Student: The target is large ribosomal subunit protein uL13 from Thermosipho africanus: MARTLPIQKTTLLKKEEVKKDWYLINAEGQTLGRLATRIALVLMGKNKPNWTPHVDCGNFVVVINADKIKLTGKKWDQKIYYRHSGYPGGIKEFTARQLQQRNPEKLIQLAVKRMLPKTILGRKALKRLKIYAGSEHPHSAQKPIELNF

The starting binder is a nanobody of 124 residues: EVQLLESGGGEVQPGGSLRLSCAASGFTFSDYYMSWYRQAPGKQREWVSIIDTPSFAFYAESVKGRFTISRDNAKNTLYLQMSSLRAEDTAVYYCARPDPDGPPILGPEAAGYWGQGTLVTVKP

The predicted pose of the binder on its target:
Amino acid sequence: MARTLPIQKTTLLKKEEVKKDWYLINAEGQTLGRLATRIALVLMGKNKPNWTPHVDCGNFVVVINADKIKLTGKKWDQKIYYRHSGYPGGIKEFTARQLQQRNPEKLIQLAVKRMLPKTILGRKALKRLKIYAGSEHPHSAQKPIELNF
Amino acid sequence: EVQLLESGGGEVQPGGSLRLSCAASGFTFSDYYMSWYRQAPGKQREWVSIIDTPSFAFYAESVKGRFTISRDNAKNTLYLQMSSLRAEDTAVYYCARPDPDGPPILGPEAAGYWGQGTLVTVKP
């Protein structure tokens, strides 16, 4: 199968054409830890540690069906998550079960955050992660490539 | 007891090829991401490649297109096929099993299980 150029754009070659590779990962049936590792690897997939804060790999990850992940039985009640919000009153604690019920996207986001470097590059990678609880997402124009595991 | 045993190192001319193997035991091999690292004389250990499933792998930029990581879960063996070797590829190569609860790509001080290493020398 031949690789195609991004010929669907009006410009054949331009400096502003950032190489933005978009990927789709279906969370259904994956355990949280394995899913988070797979997401982190894709977000950092080119693994070019650039010392400048302006260079990133450009990989975007769209996650669908975040509401359908698996946790093993004890982890639903043993994993504790903390909400670090701008709200007055500080930190709140949630079990993984509680967080999954309230905000399944956040559960995956926090798991991926733990697996990324604590650097500017890692924080930028996290911003390229787009998570959705259902099967639909607003990124069809980017034609994300579905990854299967 | 987790054991990782590398083999396949040796001397090779520039442009040549080698295949490294890592025999794994003491754990369910297919449940773990596996990786290769290398350490050149006088340098810090650096990440080379990591593999999840046989079809899902990532590479350091310096080796993309020249190295191929693979695994055979039936044989509990990790491989690194190296081609188009250059002098800068001279290093001790380590098989590693990253901590499954931590970052999958390890820095130079990373924890986890490591083999003893196998030396690859690319002659000038």
């Amino acid at each position: 199968m031949a690789r195609t150029l991004p010929i669907q754009k009006t410009t054949l070659l331009k400096k502003e054409e950032v190489k933005k590779d978009w990927y789709l990962i279906n969370a259904e049936g994956q355990t949280l830890g394995r899913l988070a590792t797979r997401i982190a690897l894709v977000l950092m997939g080119k693994n070019k540690p650039n010392w400048t804060p302006h260079v990133d790999c450009g990989n975007f990850v769209v996650v669908i069906n975040a509401d359908k992940i698996k946790l093993t039985g004890k982890k639903w009640d043993q994993k504790i998550y903390y909400r670090h919000s701008g709200y007055p009153g500080g930190i709140k604690e949630f079990t993984a079960r509680q967080l999954q019920q309230r905000n399944p996207e956040k559960l995956i986001q926090l798991a991926v955050k733990r697996m990324l470097p604590k650097t500017i590059l890692g924080r930028k990678a996290l911003k390229r992660l787009k998570i959705y609880a259902g099967s639909e997402h607003p990124h069809s124009a980017q034609k994300p490539i579905e990854l299967n595991f | 007891e987790v054991q990782l045993l590398e083999s396949g190192g040796g001397e090779v001319q520039p442009g040549g090829s080698l295949r490294l193997s890592c025999a794994a035991s003491g754990f369910t091999f297919s449940d773990y991401y596996m990786s290769w690292y290398r350490q050149a004389p006088g340098k810090q250990r650096e990440w080379v490649s990591i593999i999840d499933t046989p079809s899902f792998a990532f590479y350091a930029e310096s080796v993309k297109g020249r190295f191929t990581i693979s695994r055979d879960n039936a044989k509990n063996t990790l491989y690194l096929q190296m081609s188009s070797l250059r002098a800068e590829d001279t290093a001790v190569y380590y098989c590693a099993r990253p901590d499954p609860d931590g970052p999958p790509i390890l820095g130079p001080e990373a924890a986890g299980y490591w083999g003893q290493g196998t030396l690859v020398t690319v002659k000038p």

Where do they meet?

Tutor: At a largely helical surface of the target, where the positively charged R34 and R38 lie beside the hydrophobic L41. In the binder's CDR1, Y33 rests against target R34, T37 and L41 and hydrogen bonds to the backbone of R34. In CDR2, D52 forms salt bridges with target R34 and R38, F56 lies against R38, V42 and F149, and F58 meets L41. So does I105 in CDR3. Numbering is sequential along each chain and follows no antibody scheme. All structures and binding outcomes here are computed, not measured.

Student: What happens in the first step, F58L in the binder?

Tutor: Predicted affinity decreases. F58 sits against target L41, whereas the leucine variant cannot be placed reliably on the target. Leucine is also hydrophobic, so that property alone seems insufficient to replace the ring. The start remains the working design, the one each new mutation is made in and compared with.

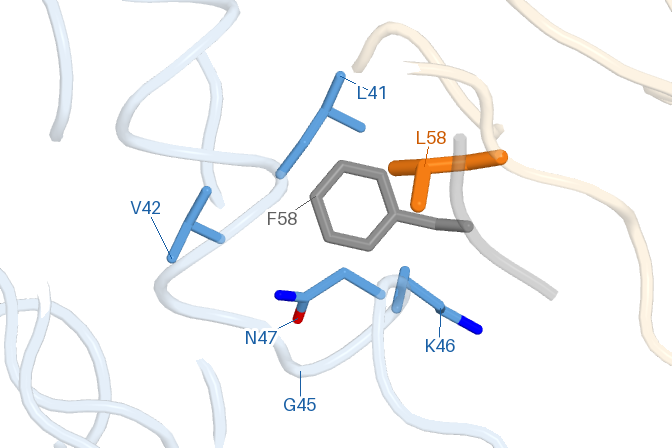
F58L near target L41, V42 and K46, with the old side chain gray, the new one orange and target residues blue. The close-ups each come from a single predicted structure, whose polar contacts are dashed; some don't hold up in repeat predictions, and the text doesn't count them.

Student: And D52E?

Tutor: Predicted affinity is lower. The aspartate pairs with target R34 and R38, and with glutamate no dependable binding arrangement emerges. The charge is the same, which suggests that the extra methylene group is the difficulty.

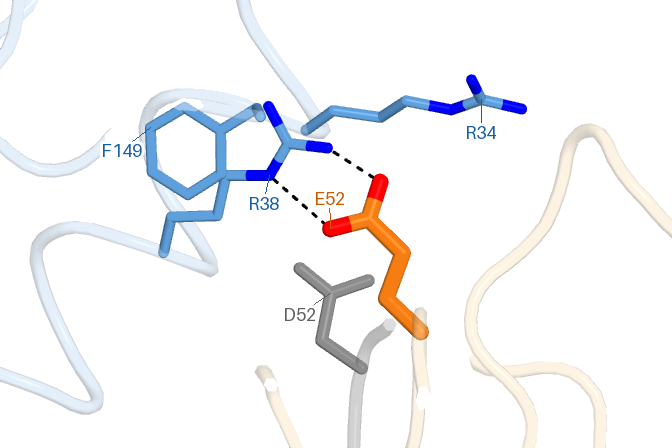
D52E beside target R34, R38 and F149.

Student: What about P104S, in CDR3?

Tutor: Predicted affinity is essentially unchanged. Proline only grazes target M115, and serine brushes R114 and M115. Neither appears to contribute much in this setting, and the working design keeps P104.

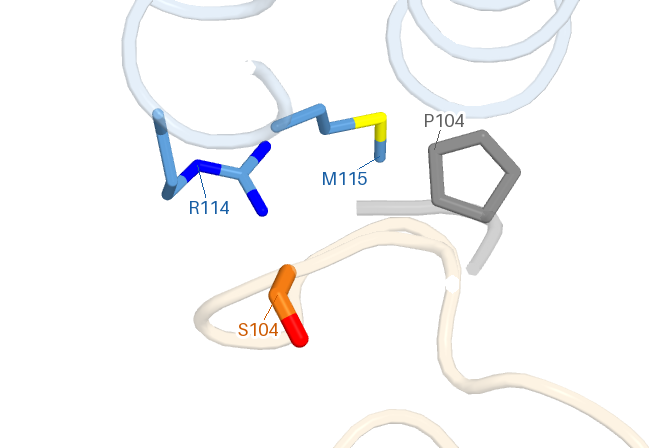
P104S near target R114 and M115, with the old binder laid onto the new pose.

Student: How does D52W fare?

Tutor: It lowers predicted affinity. Tryptophan cannot make the salt bridges to target R34 and R38, and the binder's position becomes uncertain. An aromatic ring can stack against arginine, but nothing suggests that this compensates for the lost charge here.

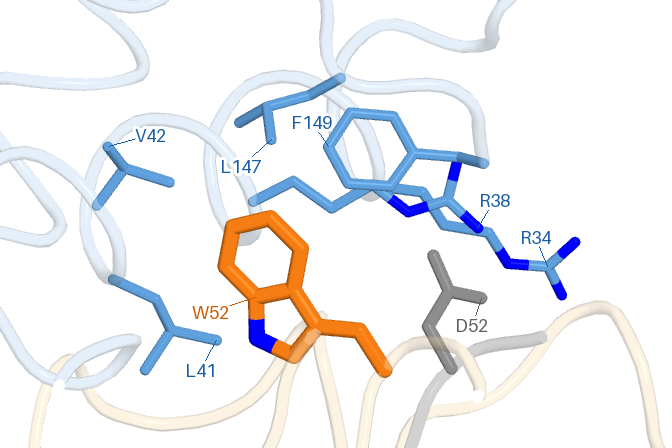
D52W among target R34, R38, L41 and F149.

Student: And the same residue in CDR3, P100W?

Tutor: Predicted affinity decreases. P100 lightly contacts target M115, and the variant has no trustworthy pose. Tryptophan may be too bulky, or the loop may need proline's restricted backbone; so faint a contact cannot settle which.

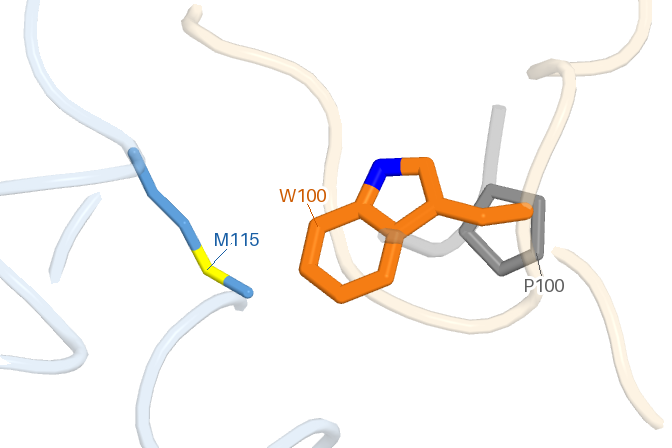
P100W near target M115, with the variant laid onto the earlier design's pose.

Student: What does D52M do?

Tutor: It gives a lower predicted affinity. Methionine is flexible but neutral, so the ionic pairing with target R34 and R38 is gone, and no convincing complex is predicted. A nonpolar side chain is probably a poor partner for these arginines.

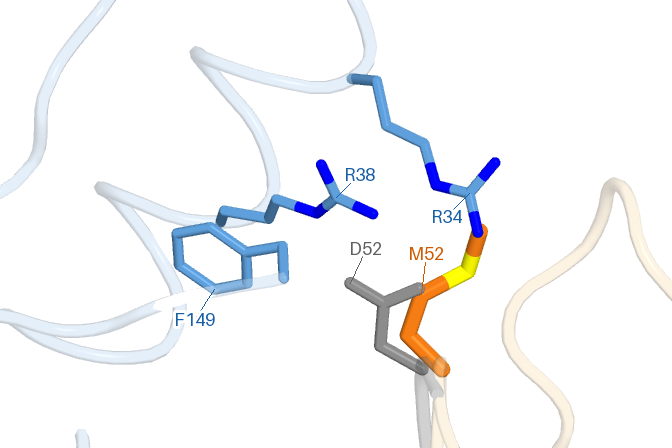
D52M near target R34, R38 and F149, with the variant laid onto the earlier design's pose.

Student: How about P103D?

Tutor: Predicted affinity is lower here too. P103 just reaches target R114, and the aspartate variant finds no reliable placement. An acid near an arginine looks attractive, but a salt bridge needs suitable geometry, which this loop may not offer.

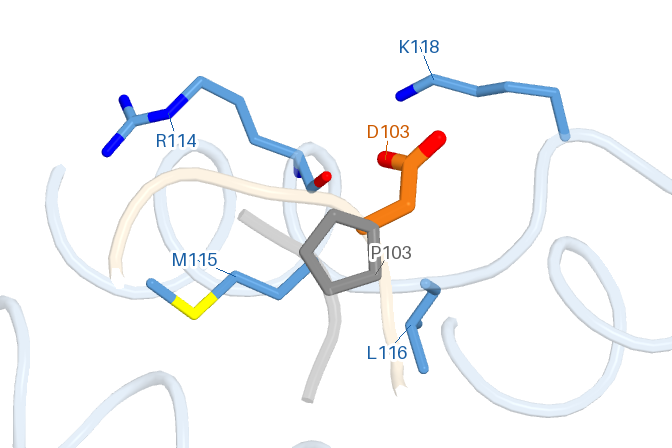
P103D near target R114, M115 and K118, with the variant laid onto the earlier design's pose.

Student: What comes of F58I?

Tutor: A decrease in predicted affinity. The ring's contact with target L41 gives way to an uncertain pose, as it does with leucine. A branched aliphatic side chain seems a poor substitute, and the working design is still the start.

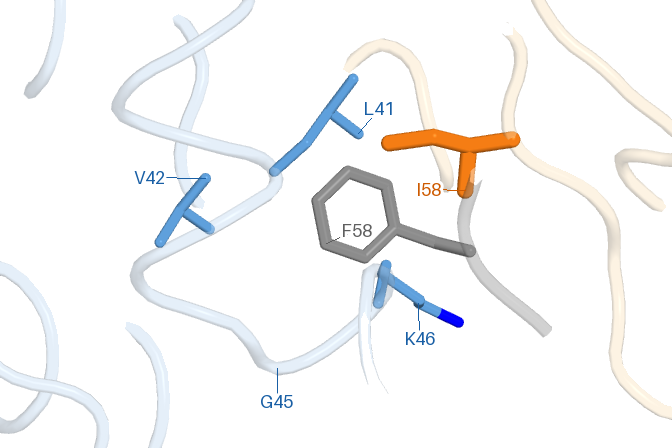
F58I beside target L41, V42 and K46.

Student: What about I105L?

Tutor: Predicted affinity increases. Isoleucine contacts target L41; leucine keeps that contact, adds T37, and makes a backbone-to-backbone hydrogen bond with M115. The two are isomers, but leucine branches farther from the main chain, which plausibly lets the loop settle closer to the target. I105L joins the working design.

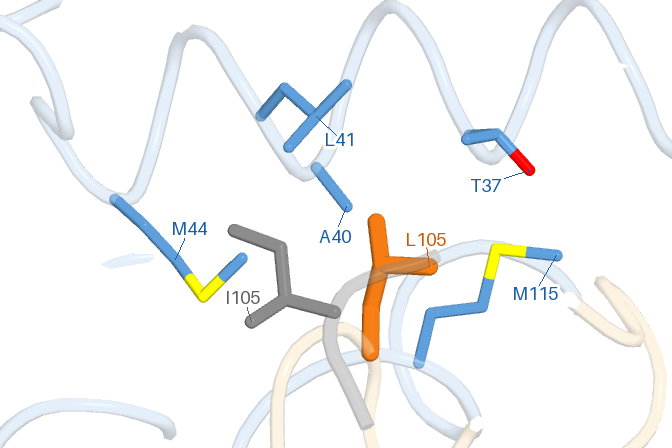
I105L among target T37, L41 and M115, with the old binder laid onto the new pose.

Student: With L105 in place, what does D52E do?

Tutor: Predicted affinity is lower than for the working design. This time glutamate forms the same salt bridges as aspartate, with target R34 and R38, so the contacts do not explain the loss. The longer, more flexible chain may be costlier to hold in position.

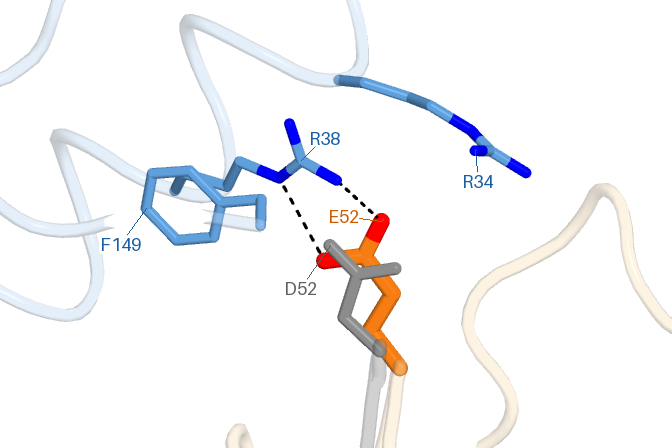
D52E in the L105 design, beside target R34, R38 and F149.

Student: And F58H?

Tutor: Predicted affinity decreases sharply. In the working design F58 lies against target L41, K46 and N47, while the histidine variant has no dependable pose. Its smaller, more polar ring may give up packing without offering K46 a negative charge in return.

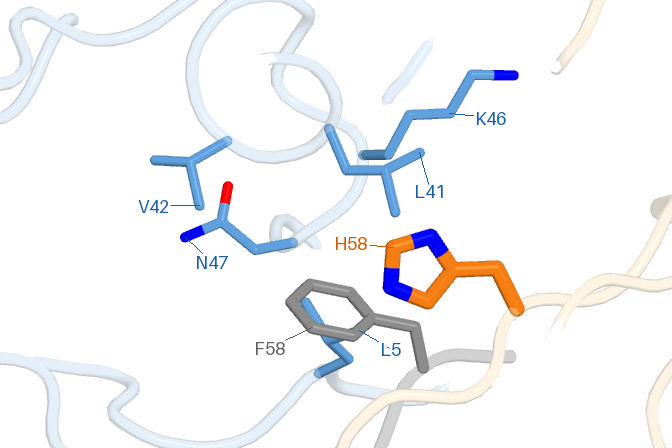
F58H near target L41, K46 and N47.

Student: How does L105V compare?

Tutor: Its predicted affinity is far lower. Leucine fits against target T37 and L41 and bonds through its backbone to M115; with valine, the binder cannot be placed with confidence. Valine is shorter and, like isoleucine, branches right beside the backbone, so both reach and shape may count against it.

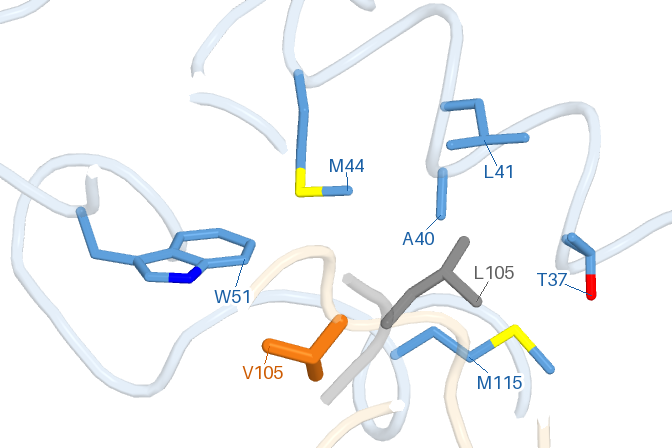
L105V among target T37, L41, M44 and M115.

Student: What happens with D52P?

Tutor: There is a large decrease in predicted affinity. Proline removes the carboxylate that pairs with target R34 and R38, and no credible pose remains. It also constrains the backbone and could distort CDR2. D52 stays.

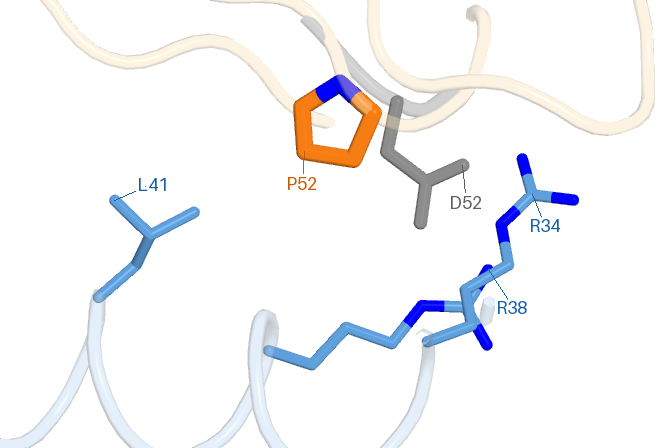
D52P near target R34, R38 and L41, with the variant laid onto the earlier design's pose.

Student: And P103G?

Tutor: Predicted affinity is higher. In the working design P103 has no consistent contact with the target, and glycine only skims R114 and M115, which hardly accounts for the gain. Perhaps a freer backbone with no side chain helps neighbouring CDR3 residues fit. P103G is carried forward with I105L.

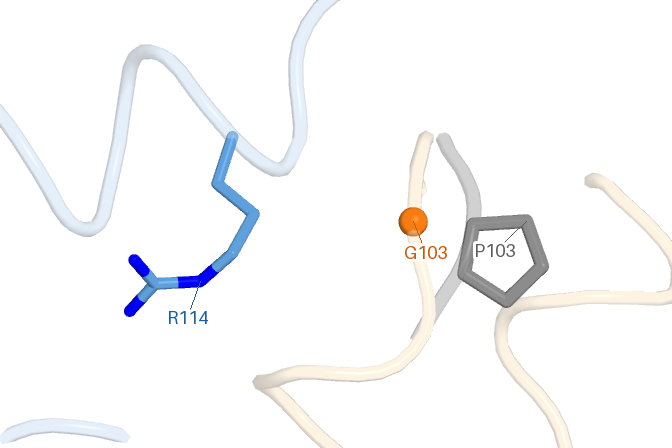
P103G beside target R114.

Student: What does F58D do in that design?

Tutor: It increases predicted affinity. The ring's packing against target L41, K46 and N47 is exchanged for a salt bridge with K46. Other contacts shift too. Binder D31 gains packing and a backbone hydrogen bond with target T31, plus a salt bridge with K70, while losing its backbone hydrogen bond to R34. Binder I50 leaves target L41, and binder F56 leaves V42.

Leucine, isoleucine and histidine cannot supply the negative charge, which may be why aspartate fares differently. Those mutations sit in earlier backgrounds, however, and the wider rearrangement may also contribute. F58D enters the working design.

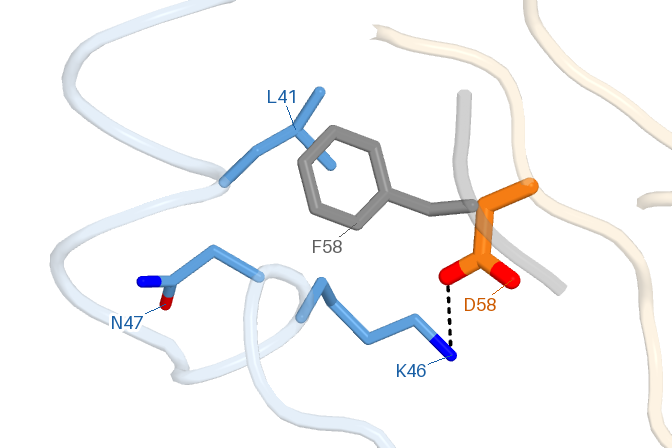
F58D beside target L41, K46 and N47.

Student: What about Y33F, in CDR1?

Tutor: Predicted affinity decreases. Phenylalanine keeps the packing against target R34, T37, R38 and L41, but lacks the hydrogen bond that tyrosine now makes to R38. Binder F56 also loses its contact with R38. The hydroxyl may therefore help hold that arginine in place, and Y33 is retained.

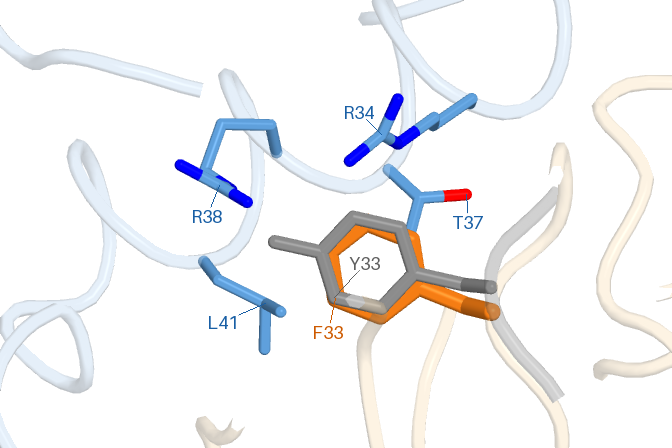
Y33F against target R34, T37, R38 and L41.

Student: And L105I, which restores the starting residue?

Tutor: Predicted affinity is much lower. Leucine here nestles against target T37, L41 and M115 and keeps its backbone hydrogen bond with M115, whereas isoleucine leaves the pose in doubt. The mutations at 58 and 103 apparently do not remove the preference for leucine's shape.

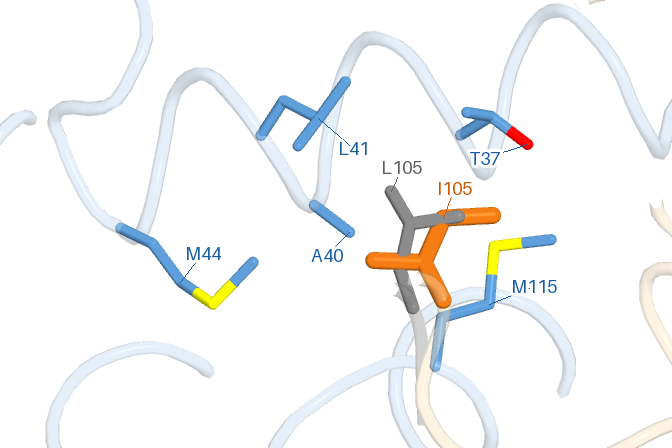
L105I among target T37, L41, M44 and M115.

Student: How does D52E fare alongside D58, G103 and L105?

Tutor: Predicted affinity decreases steeply. Glutamate still bridges to target R34 and R38, and binder F56 even gains a contact with L41, so the contacts leave the drop unexplained. Aspartate outranks glutamate in every background tried, which points to a need for the shorter acid.

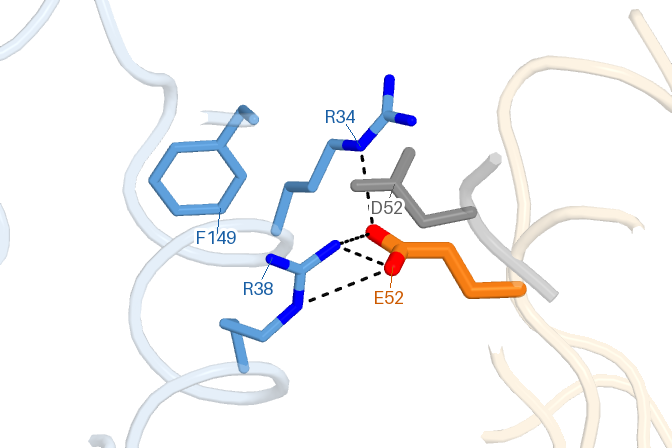
D52E in the F58D/P103G/I105L design, beside target R34, R38 and F149.

Student: Which design is best overall?

Tutor: The one carrying F58D/P103G/I105L. Its predicted affinity is far higher than the start's, although confidence in its modelled interface is only moderate.

Its sequence is: EVQLLESGGGEVQPGGSLRLSCAASGFTFSDYYMSWYRQAPGKQREWVSIIDTPSFADYAESVKGRFTISRDNAKNTLYLQMSSLRAEDTAVYYCARPDPDGGPLLGPEAAGYWGQGTLVTVKP

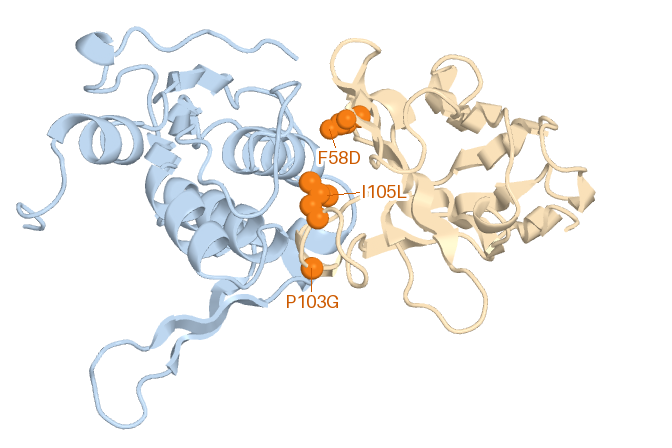
The whole final complex, with the target pale blue, the binder pale orange and the side chains changed by F58D/P103G/I105L as orange spheres.

Student: So what does this target want from a binder?

Tutor: The predictions favor well-placed acids around a closely fitted hydrophobic patch. Binder D52 pairs with target R34 and R38, D58 with K46, D31 with K70, D99 with K75, and D101 with K75 and K79. Of these, only positions 52 and 58 are probed by mutation, and both do best with aspartate.

On the patch around target T37 and L41, they favor tyrosine at binder position 33, with its hydrogen bond to R38, and leucine at 105, with its backbone bonded to M115. Glycine is preferred at 103, possibly for loop shape. In the model, further support comes from binder Y32 on target T31 and T72, F56 on R38, P100 on G33, A111 and M115, P104 on L116 and K118, and L106 on K46.

The predictions disfavor glutamate, methionine, tryptophan or proline at 52, isoleucine or valine at 105, and leucine, isoleucine or histidine at 58. They also argue against losing the hydroxyl at 33, or placing tryptophan at 100 or aspartate at 103. Even on this positively charged surface, an acid is predicted to help only where its position and length suit the partner.